This site poses a problem of mixed chemistry: a binder must cover exposed hydrophobic side chains on a largely helical surface while accommodating the acids and lysines around them. The target is a colicin immunity protein from Enterobacterales, and the binder is a nanobody. All structures here are modeled, so every effect on binding is a prediction rather than a measurement.

Target sequence: MSIYLKDYIDSFIEKKITADEFADSYMSKWKCERDGNLLEKDEDHLSELLSSTFCLADMYNPDDDREEYELNEDQLRDGINKLVLDYLTKK

Starting nanobody: QVQLVESGGGLVQAGGSLRLSCAASGYIDSIKIIGWFRQAPGKEREGVAAMRIRYGNPLYADSVKGRFTISRDKGKNTVYLQMDSLKPEDTATYYCAAETSTSIRHYGYHWGQGTQVTVSS

In silico complex, binder last:
């Protein structure tokens, strides 16, 4: 369920799971819901939050060889927090 | 089930300060995120500041960083927005809003009625 992805986002923001756990698992869960045609049932603003979060998770790199466009854990968490704030403005 | 009531708006000269209050009542244990949002006439609503109740690191819009401070009084279920160094572009209706959850996968969104802030030059 796509709203379950929202719960997973909140768990990461609240530091209940690490960025290492979150990034790969979130992307896997998102693809699973896409392939099951569950994402198309989401209202537009939730869908935007979930897909934009996928893009940030894809840029996460925990290692010191990070490129300038890649994100460490704090940058990932801050970026997703900003996406959540934007999402809330439209609710 | 959750009620939000804003207060503290008014008319102030540029450079001045105001403090907005948002009193939360009802099923307040369900609130996960609470924050301040604003809308000027003819403009889209925008987020100003927000905080997560259980994990309190505040988030601010770039346009208000260093000037506005969100804070919370645990004992009174009240959230504040301290607005300093006010500018005419801060003129807007300010809303308190919350995201709630009573169980996994069940989210609610609640908005106050708004309070007007007018900053004169």
């Amino acid at each position: 369920m796509s709203i379950y992805l929202k719960d997973y986002i909140d768990s990461f923001i609240e530091k209940k799971i690490t960025a290492d756990e979150f990034a790969d698992s979130y992307m896997s869960k998102w693809k699973c819901e896409r392939d099951g045609n569950l994402l198309e049932k989401d209202e537009d603003h939730l869908s935007e939050l979930l897909s934009s979060t996928f893009c940030l998770a894809d840029m996460y790199n925990p290692d010191d060889d990070r490129e300038e466009y890649e994100l460490n854990e704090d940058q990932l968490r801050d970026g997703i927090n900003k996406l959540v704030l934007d999402y809330l403005t439209k609710k | 089930q959750v009620q939000l009531v804003e207060s503290g708006g008014g008319l102030v000269q540029a450079g001045g300060s105001l403090r907005l209050s948002c009193a939360a009542s009802g099923y307040i244990d369900s609130i996960k995120i609470i924050g301040w949002f604003r809308q000027a006439p003819g403009k889209e609503r925008e987020g100003v500041a927000a905080m997560r109740i259980r994990y309190g690191n505040p988030l601010y819009a770039d346009s208000v960083k260093g000037r506005f401070t969100i804070s919370r009084d645990k004992g009174k279920n009240t959230v504040y927005l301290q607005m300093d160094s006010l500018k005419p572009e801060d003129t807007a209706t300010y809303y308190c809003a919350a995201e709630t959850s009573t169980s996994i996968r069940h989210y609610g969104y609640h908005w106050g009625q708004g309070t007007q802030v007018t900053v004169s030059s």

Numbering is sequential along each chain, not by an antibody scheme. Each variant is built on and compared with the reference, the best design so far.

## Variant 1: positions 55, 57 and 106

Binder Y55 in CDR2 packs against target E14 and K15, while N57 and CDR3's H106 have no steady contacts. What do Y to N at position 55, N to V at 57 and H to N at 106 do to affinity?

Prediction: They raise it, and all are carried forward. N55 only grazes target I13 and E14, V57 and N106 make no steady contact, and binder R54 now packs on target E14 and K16. No single substitution can be credited.

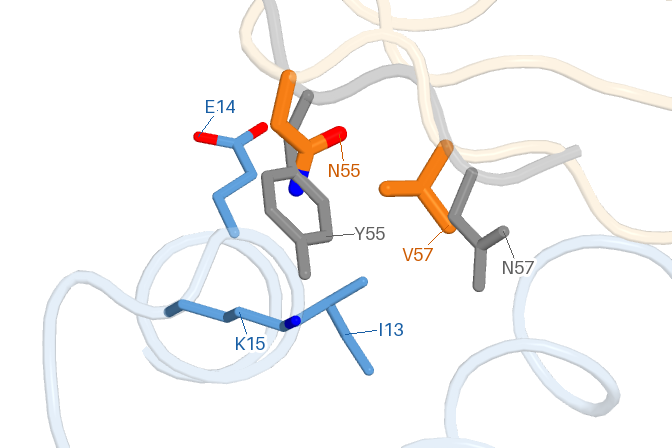
Y to N at 55 and N to V at 57 near target I13, E14 and K15, with old side chains gray, new ones orange and target residues blue. Each close-up shows one of several predicted models, with close polar atoms joined by dashes; the discussion ignores those that don't recur across predictions.

## Variant 2: position 107

Binder Y107 in CDR3 packs on target I3, K6 and D7 and hydrogen-bonds to D7 and D10. How does Y to S at position 107 fare?

Prediction: Far worse, with no reliable binding pose. Serine keeps a hydroxyl but probably lacks the reach and packing surface of the ring.

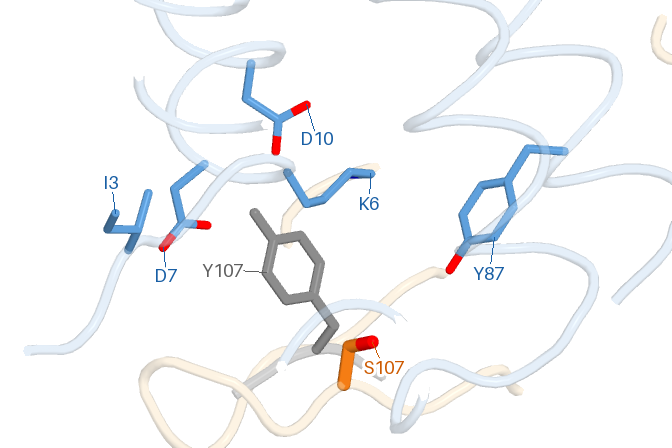
Y to S at 107 near target I3, K6, D7 and D10.

## Variant 3: position 55

Binder N55 brushes target I13 and E14. Is N to S at position 55 beneficial, detrimental or neutral?

Prediction: Detrimental. S55 has no steady contact, so even asparagine's light touch may be useful.

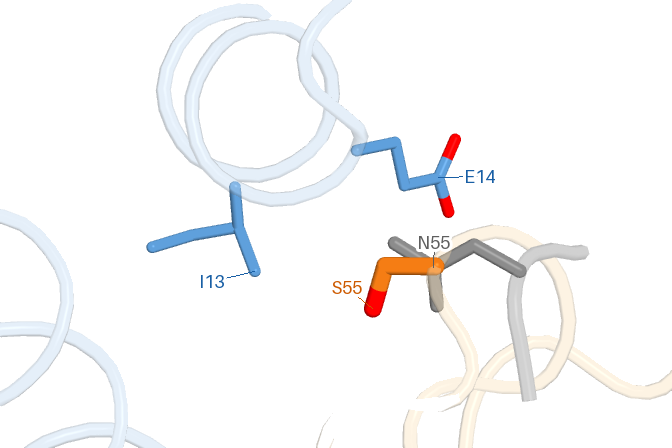
N to S at 55 near target I13 and E14.

## Variant 4: positions 55, 59 and 107

Binder L59 in CDR2 packs on target N81, K82 and L85, N55 grazes I13 and E14, and Y107 bonds to D7 and D10. What is expected of N to D at position 55, L to V at 59 and Y to Q at 107?

Prediction: Binding is likely much impaired, and the pose is uncertain. Losing the tyrosine could suffice, though an acid near target E14 and a shorter side chain at 59 may contribute.

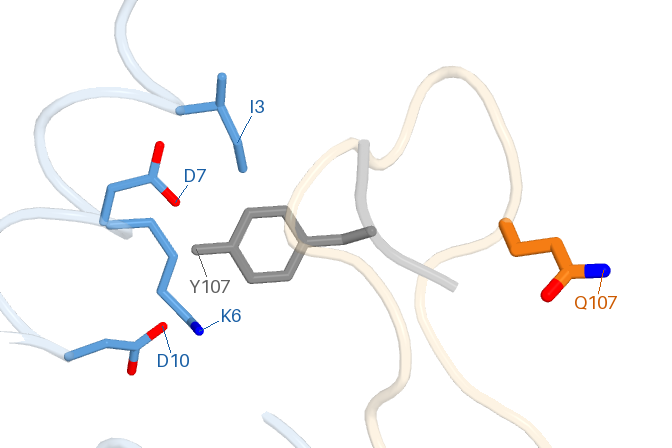
Y to Q at 107, overlaid on the earlier pose, near target I3, K6, D7 and D10.

## Variant 5: positions 54 and 101

Binder R54 in CDR2 packs on target E14 and K16, close to the lysine's like charge; S101 in CDR3 has no steady partner. How do R to N at position 54 and S to R at 101 affect affinity?

Prediction: They increase it, and both enter the reference. N54 hydrogen-bonds to target E14, and R101 packs on I3 and forms a salt bridge with D7. Binder Y107 gains a bond to D7's backbone, while R105 loosens from I3. Relieved repulsion and the new charge pair may both help.

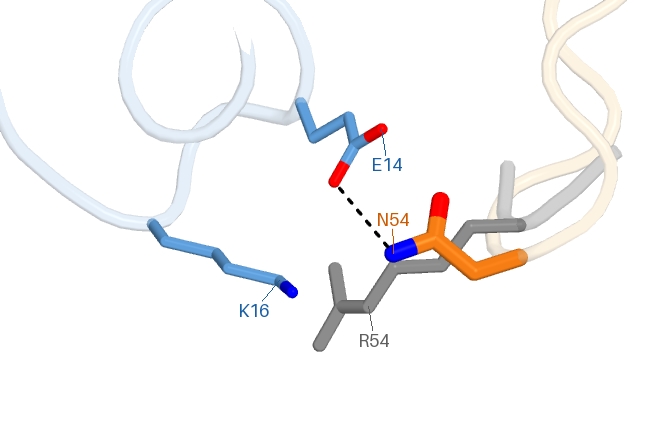
R to N at 54 near target E14 and K16.

## Variant 6: position 109

Binder Y109 in CDR3 hydrogen-bonds to target Y87 and packs on Y87, L88 and K91. How does Y to D at position 109 compare?

Prediction: It fares much worse. D109 touches only target K91. Binder E99 gains a salt bridge to K91 and G47 a backbone bond to T89, but these apparently cannot replace a ring covering Y87 and L88.

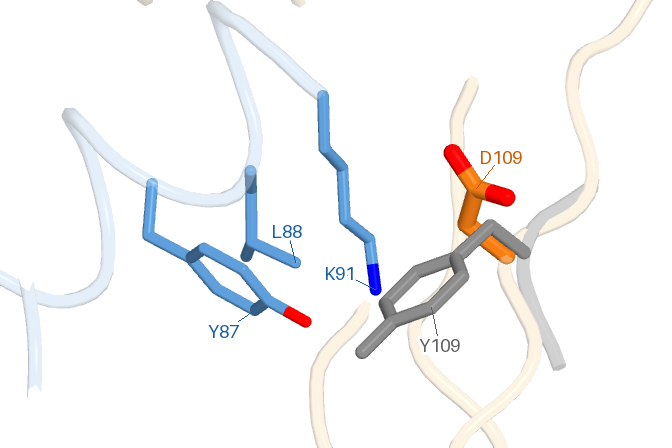
Y to D at 109 near target Y87, L88 and K91.

## Variant 7: positions 33 and 99

Binder I33 in CDR1 and E99 in CDR3 both pack on target L88; E99 also pairs with K6, despite lying near D10. Which label suits I to N at position 33 with E to Q at 99?

Prediction: Strongly detrimental, with no dependable pose. Lost hydrophobic packing, the lost charge pair or both could be responsible.

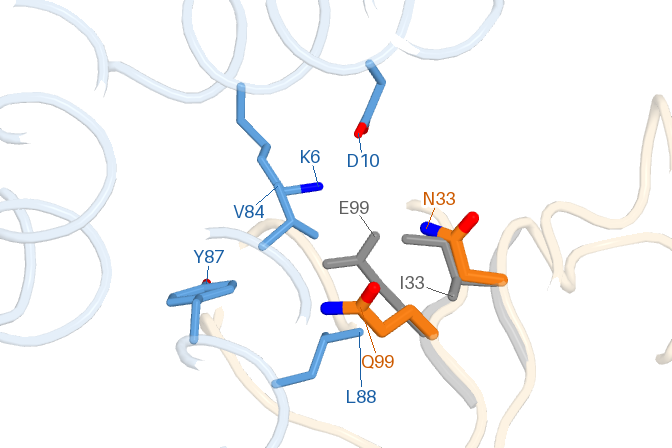
E to Q at 99 and I to N at 33, overlaid on the earlier pose, near target K6, D10 and L88.

## Variant 8: positions 50 and 107

Binder A50 in CDR2 just reaches target L85, and Y107 lies against I3 and K6, bonding to D7 and D10. What should follow from A to F at position 50 and Y to K at 107?

Prediction: Likely severe impairment, without a settled pose. Lysine could pair with the acids but lacks the ring, and phenylalanine may crowd position 50.

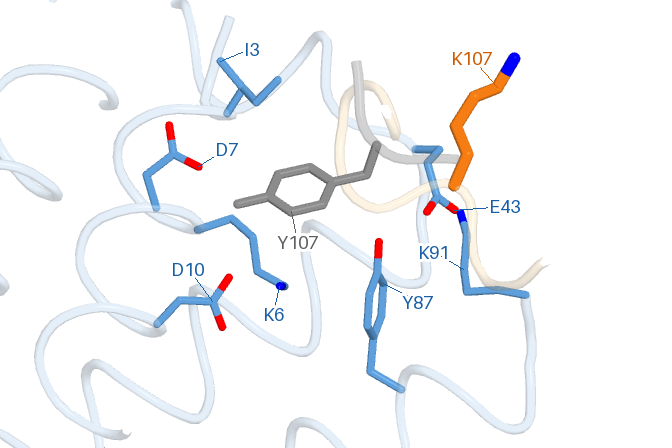
Y to K at 107, overlaid on the earlier pose, near target I3, K6, D7 and D10.

## Variant 9: positions 101, 107 and 109

Binder R101 and Y107 engage target I3 and D7, while Y109 covers Y87, L88 and K91. What happens to affinity with R to F at position 101, Y to S at 107 and Y to H at 109?

Prediction: It falls sharply, and no convincing pose emerges. S107 is very costly alone, so this says little about the other substitutions.

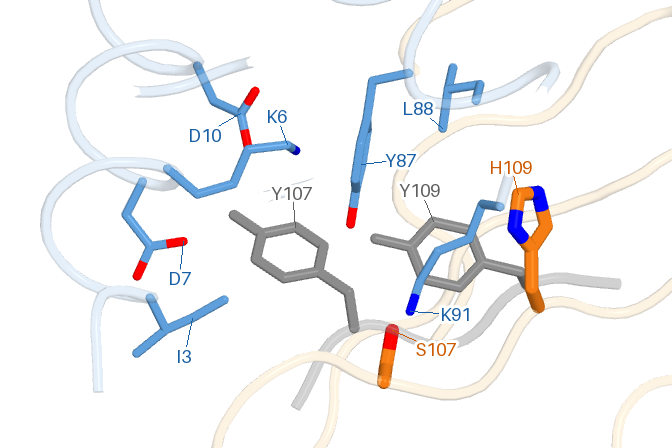
Y to H at 109 and Y to S at 107 near target K6, D7, Y87 and L88.

## Variant 10: positions 101 and 105

Binder R101 packs on target I3 and pairs with D7; R105 in CDR3 skims I3. How does the variant with R to L at position 101 and R to K at 105 fare?

Prediction: Worse. L101 hardly touches target D7, and K105 takes over the salt bridge. A charge pair from 105 seems not to replace arginine's combined packing and pairing from 101.

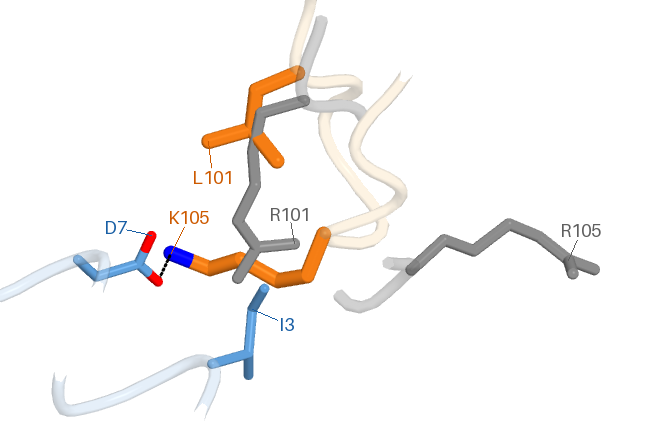
R to L at 101 and R to K at 105 near target I3 and D7.

## Variant 11: positions 54, 101 and 107

Binder N54 bonds to target E14, R101 to D7, and Y107 to D7 and D10. Are N to Y at position 54, R to N at 101 and Y to E at 107 together helpful, harmful or neutral?

Prediction: Very harmful, leaving the pose unresolved. Removing a positive charge and adding a negative one beside the target's aspartates plausibly compounds the loss of the ring.

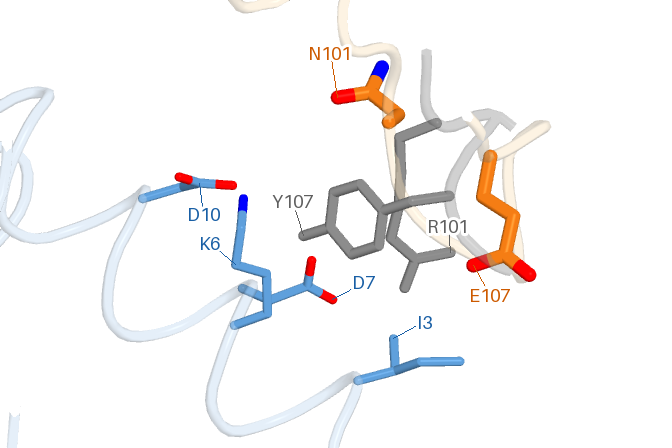
Y to E at 107 and R to N at 101 near target I3, K6, D7 and D10.

## Variant 12: position 54

Binder N54 packs on target E14 and hydrogen-bonds to it. What outcome is expected for N to K at position 54?

Prediction: Likely impaired binding. K54 loses the E14 contacts and sits near target K16, suggesting repulsion, although binder R52 gains a bond to N81.

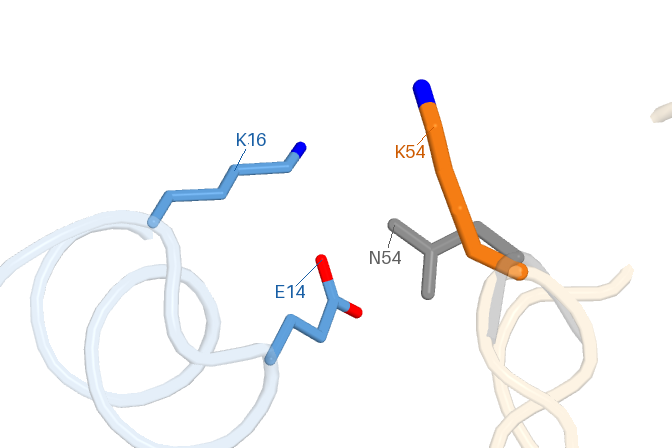
N to K at 54 near target E14 and K16.

## Variant 13: positions 50 and 107

Binder A50 lightly touches target L85, and Y107 spans I3, K6, D7 and D10. What do A to W at position 50 and Y to N at 107 do to affinity?

Prediction: They greatly reduce it, with no trustworthy pose. Bulk at 50 again accompanies loss of the tyrosine, so its own cost is unknown.

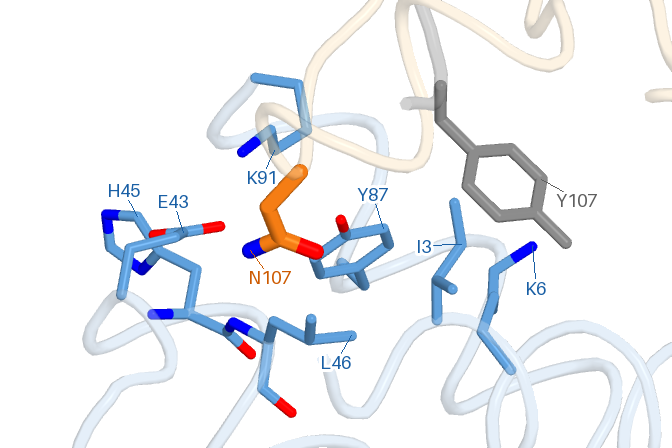
Y to N at 107, overlaid on the earlier pose, near target I3, K6, Y87 and K91.

## Variant 14: positions 52, 101 and 106

Binder R52 in CDR2 pairs with target D10 and E14 and packs on I13; R101 pairs with D7, and N106 grazes I3. How do R to P at position 52, R to A at 101 and N to L at 106 fare?

Prediction: Worse. P52 keeps only target I13, and A101 and L106 have no steady contacts. New contacts elsewhere, including binder K65 pairing with target D78, seem insufficient to offset those lost along the acidic stretch.

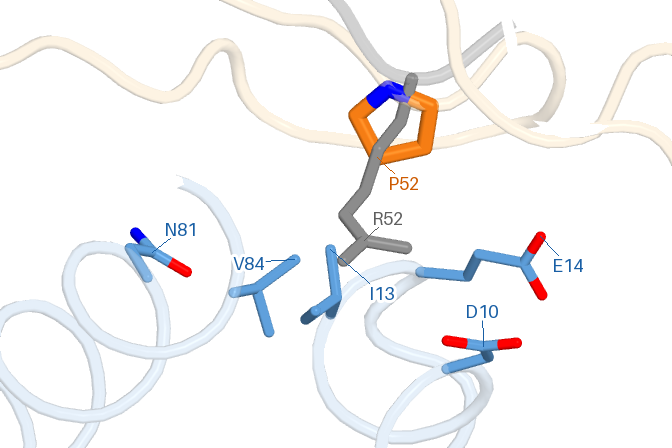
R to P at 52 near target D10, I13 and E14.

## Variant 15: position 54

Binder N54 hydrogen-bonds to target E14. Is N to E at position 54 beneficial, detrimental or neutral?

Prediction: About neutral, so N54 stays. E54 packs on target E14 and K16 and forms a salt bridge with K16, perhaps just compensating for the lost hydrogen bond.

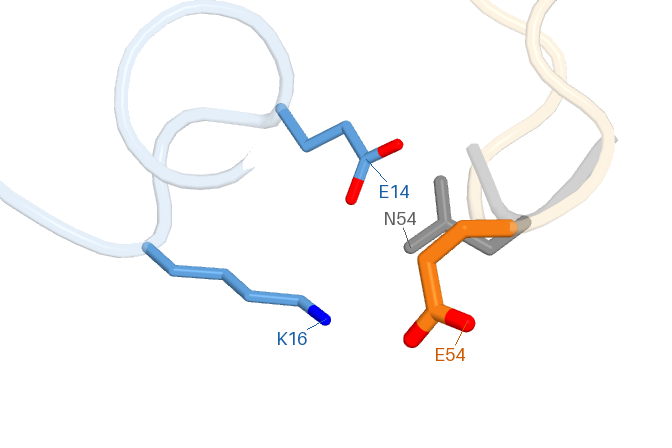
N to E at 54 near target E14 and K16.

## Variant 16: positions 99 and 105

Binder E99 pairs with target K6 and packs on L88, while R105 skims I3. What is expected of E to D at position 99 and R to G at 105?

Prediction: Likely much impaired binding, with the pose in doubt. Aspartate may be too short for glutamate's contacts, or glycine may loosen the loop.

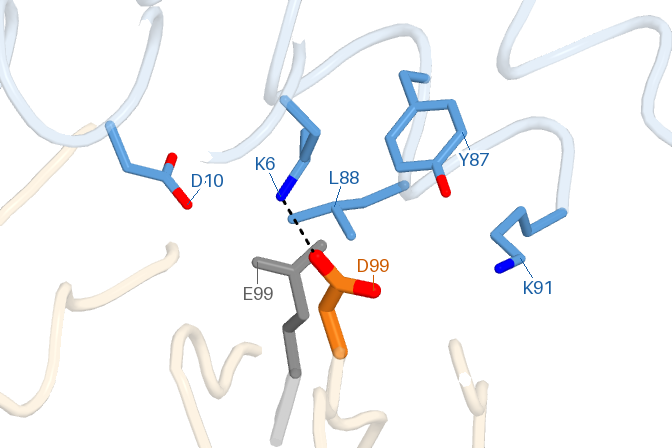
E to D at 99 near target K6, D10 and L88.

## Variant 17: positions 52, 59 and 109

Binder R52 pairs with target D10 and E14, L59 packs on N81, K82 and L85, and Y109 covers Y87 and L88. How does affinity respond to R to K at position 52, L to H at 59 and Y to G at 109?

Prediction: It drops steeply, and no reliable pose is found. Losing the ring at 109 is a plausible cause, but the effects cannot be separated.

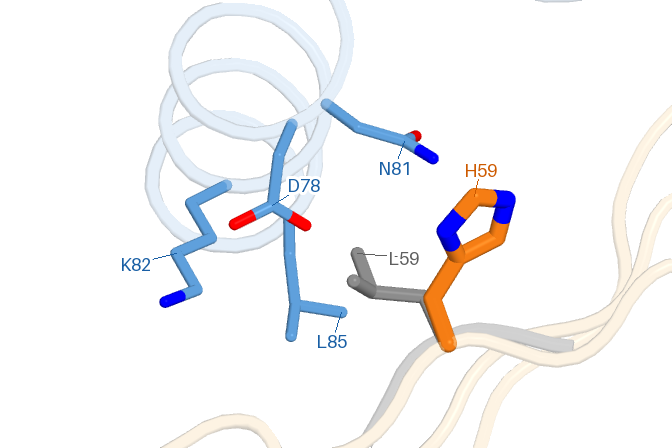
L to H at 59, overlaid on the earlier pose, near target N81, K82 and L85.

## Variant 18: position 52

Binder R52 forms salt bridges with target D10 and E14 and packs on I13. How does R to Y at position 52 fare?

Prediction: Better, and it becomes the reference. Y52 hydrogen-bonds to target D10 and packs on D10, I13 and E14. Binder K32 now pairs with D7 and D10, though N54 loses its bond to E14. The ring probably adds useful packing while lysine satisfies the acids.

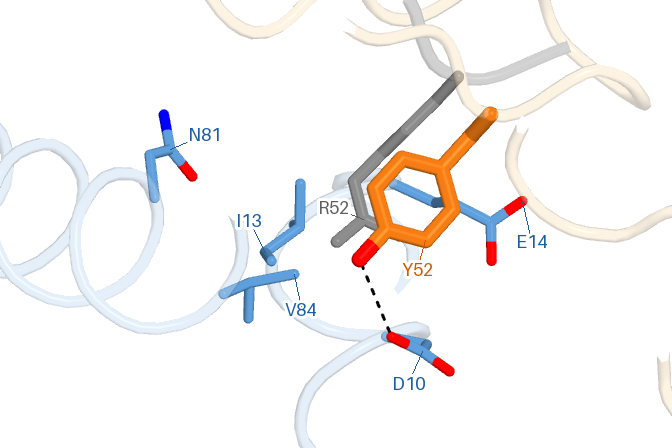
R to Y at 52 near target D10, I13 and E14.

## Variant 19: position 33

Binder I33 packs on target L88. Which label fits I to Y at position 33?

Prediction: Strongly detrimental. Y33 still touches target L88, but binder E99 loses its packing there and G47 its backbone bond to T89. The larger ring may push its neighbors out of place.

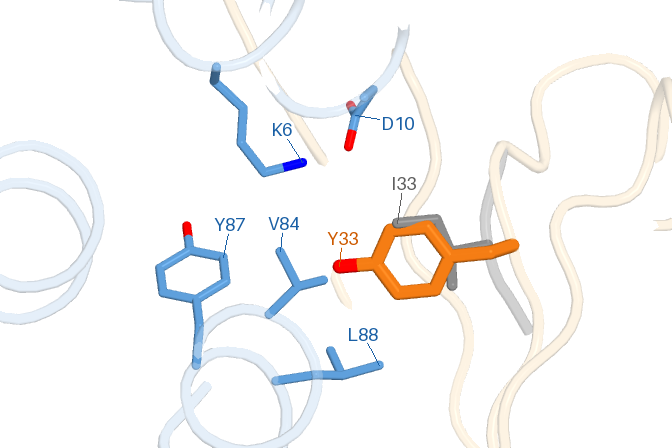
I to Y at 33 near target V84, Y87 and L88.

## What the target wants

The best design is variant 18, predicted to bind far better than the start, with a confidently modeled interface. It carries Y52, N54, N55, V57, R101 and N106.

Final nanobody: QVQLVESGGGLVQAGGSLRLSCAASGYIDSIKIIGWFRQAPGKEREGVAAMYINNGVPLYADSVKGRFTISRDKGKNTVYLQMDSLKPEDTATYYCAAETRTSIRNYGYHWGQGTQVTVSS

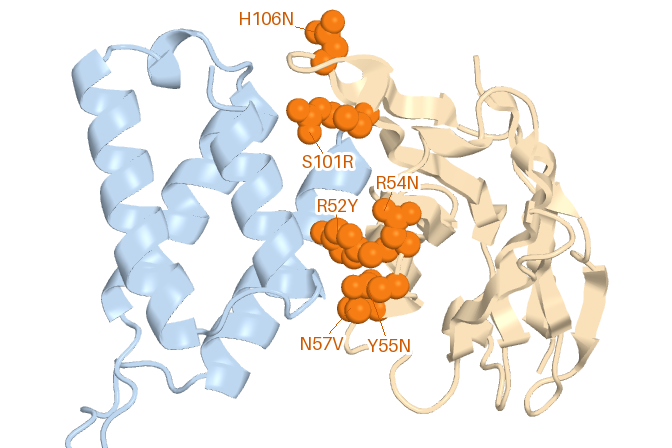
The final complex, with the target pale blue, the binder pale orange and side chains that differ from the start as orange spheres.

The predictions favor tyrosines that combine packing with hydrogen bonding: binder Y107 at target I3, K6 and D7, Y109 at Y87 and K91, and Y52 at D10, I13 and E14. Around them, binder K32 and R101 meet the target's aspartates and E99 meets K6, although no single substitution tests these pairs. Target L85, L88 and T89 suit close hydrophobic packing, with compact I33 on L88 and framework F37 across the patch. At binder 54, asparagine or glutamate serves, and at 55 asparagine is preferred to serine.

The predictions argue against small polar replacements at binder 107 or 109, a bulky ring at 33, and a positive charge at 54 beside target K16. A new salt bridge is not expected to make up for lost aromatic packing.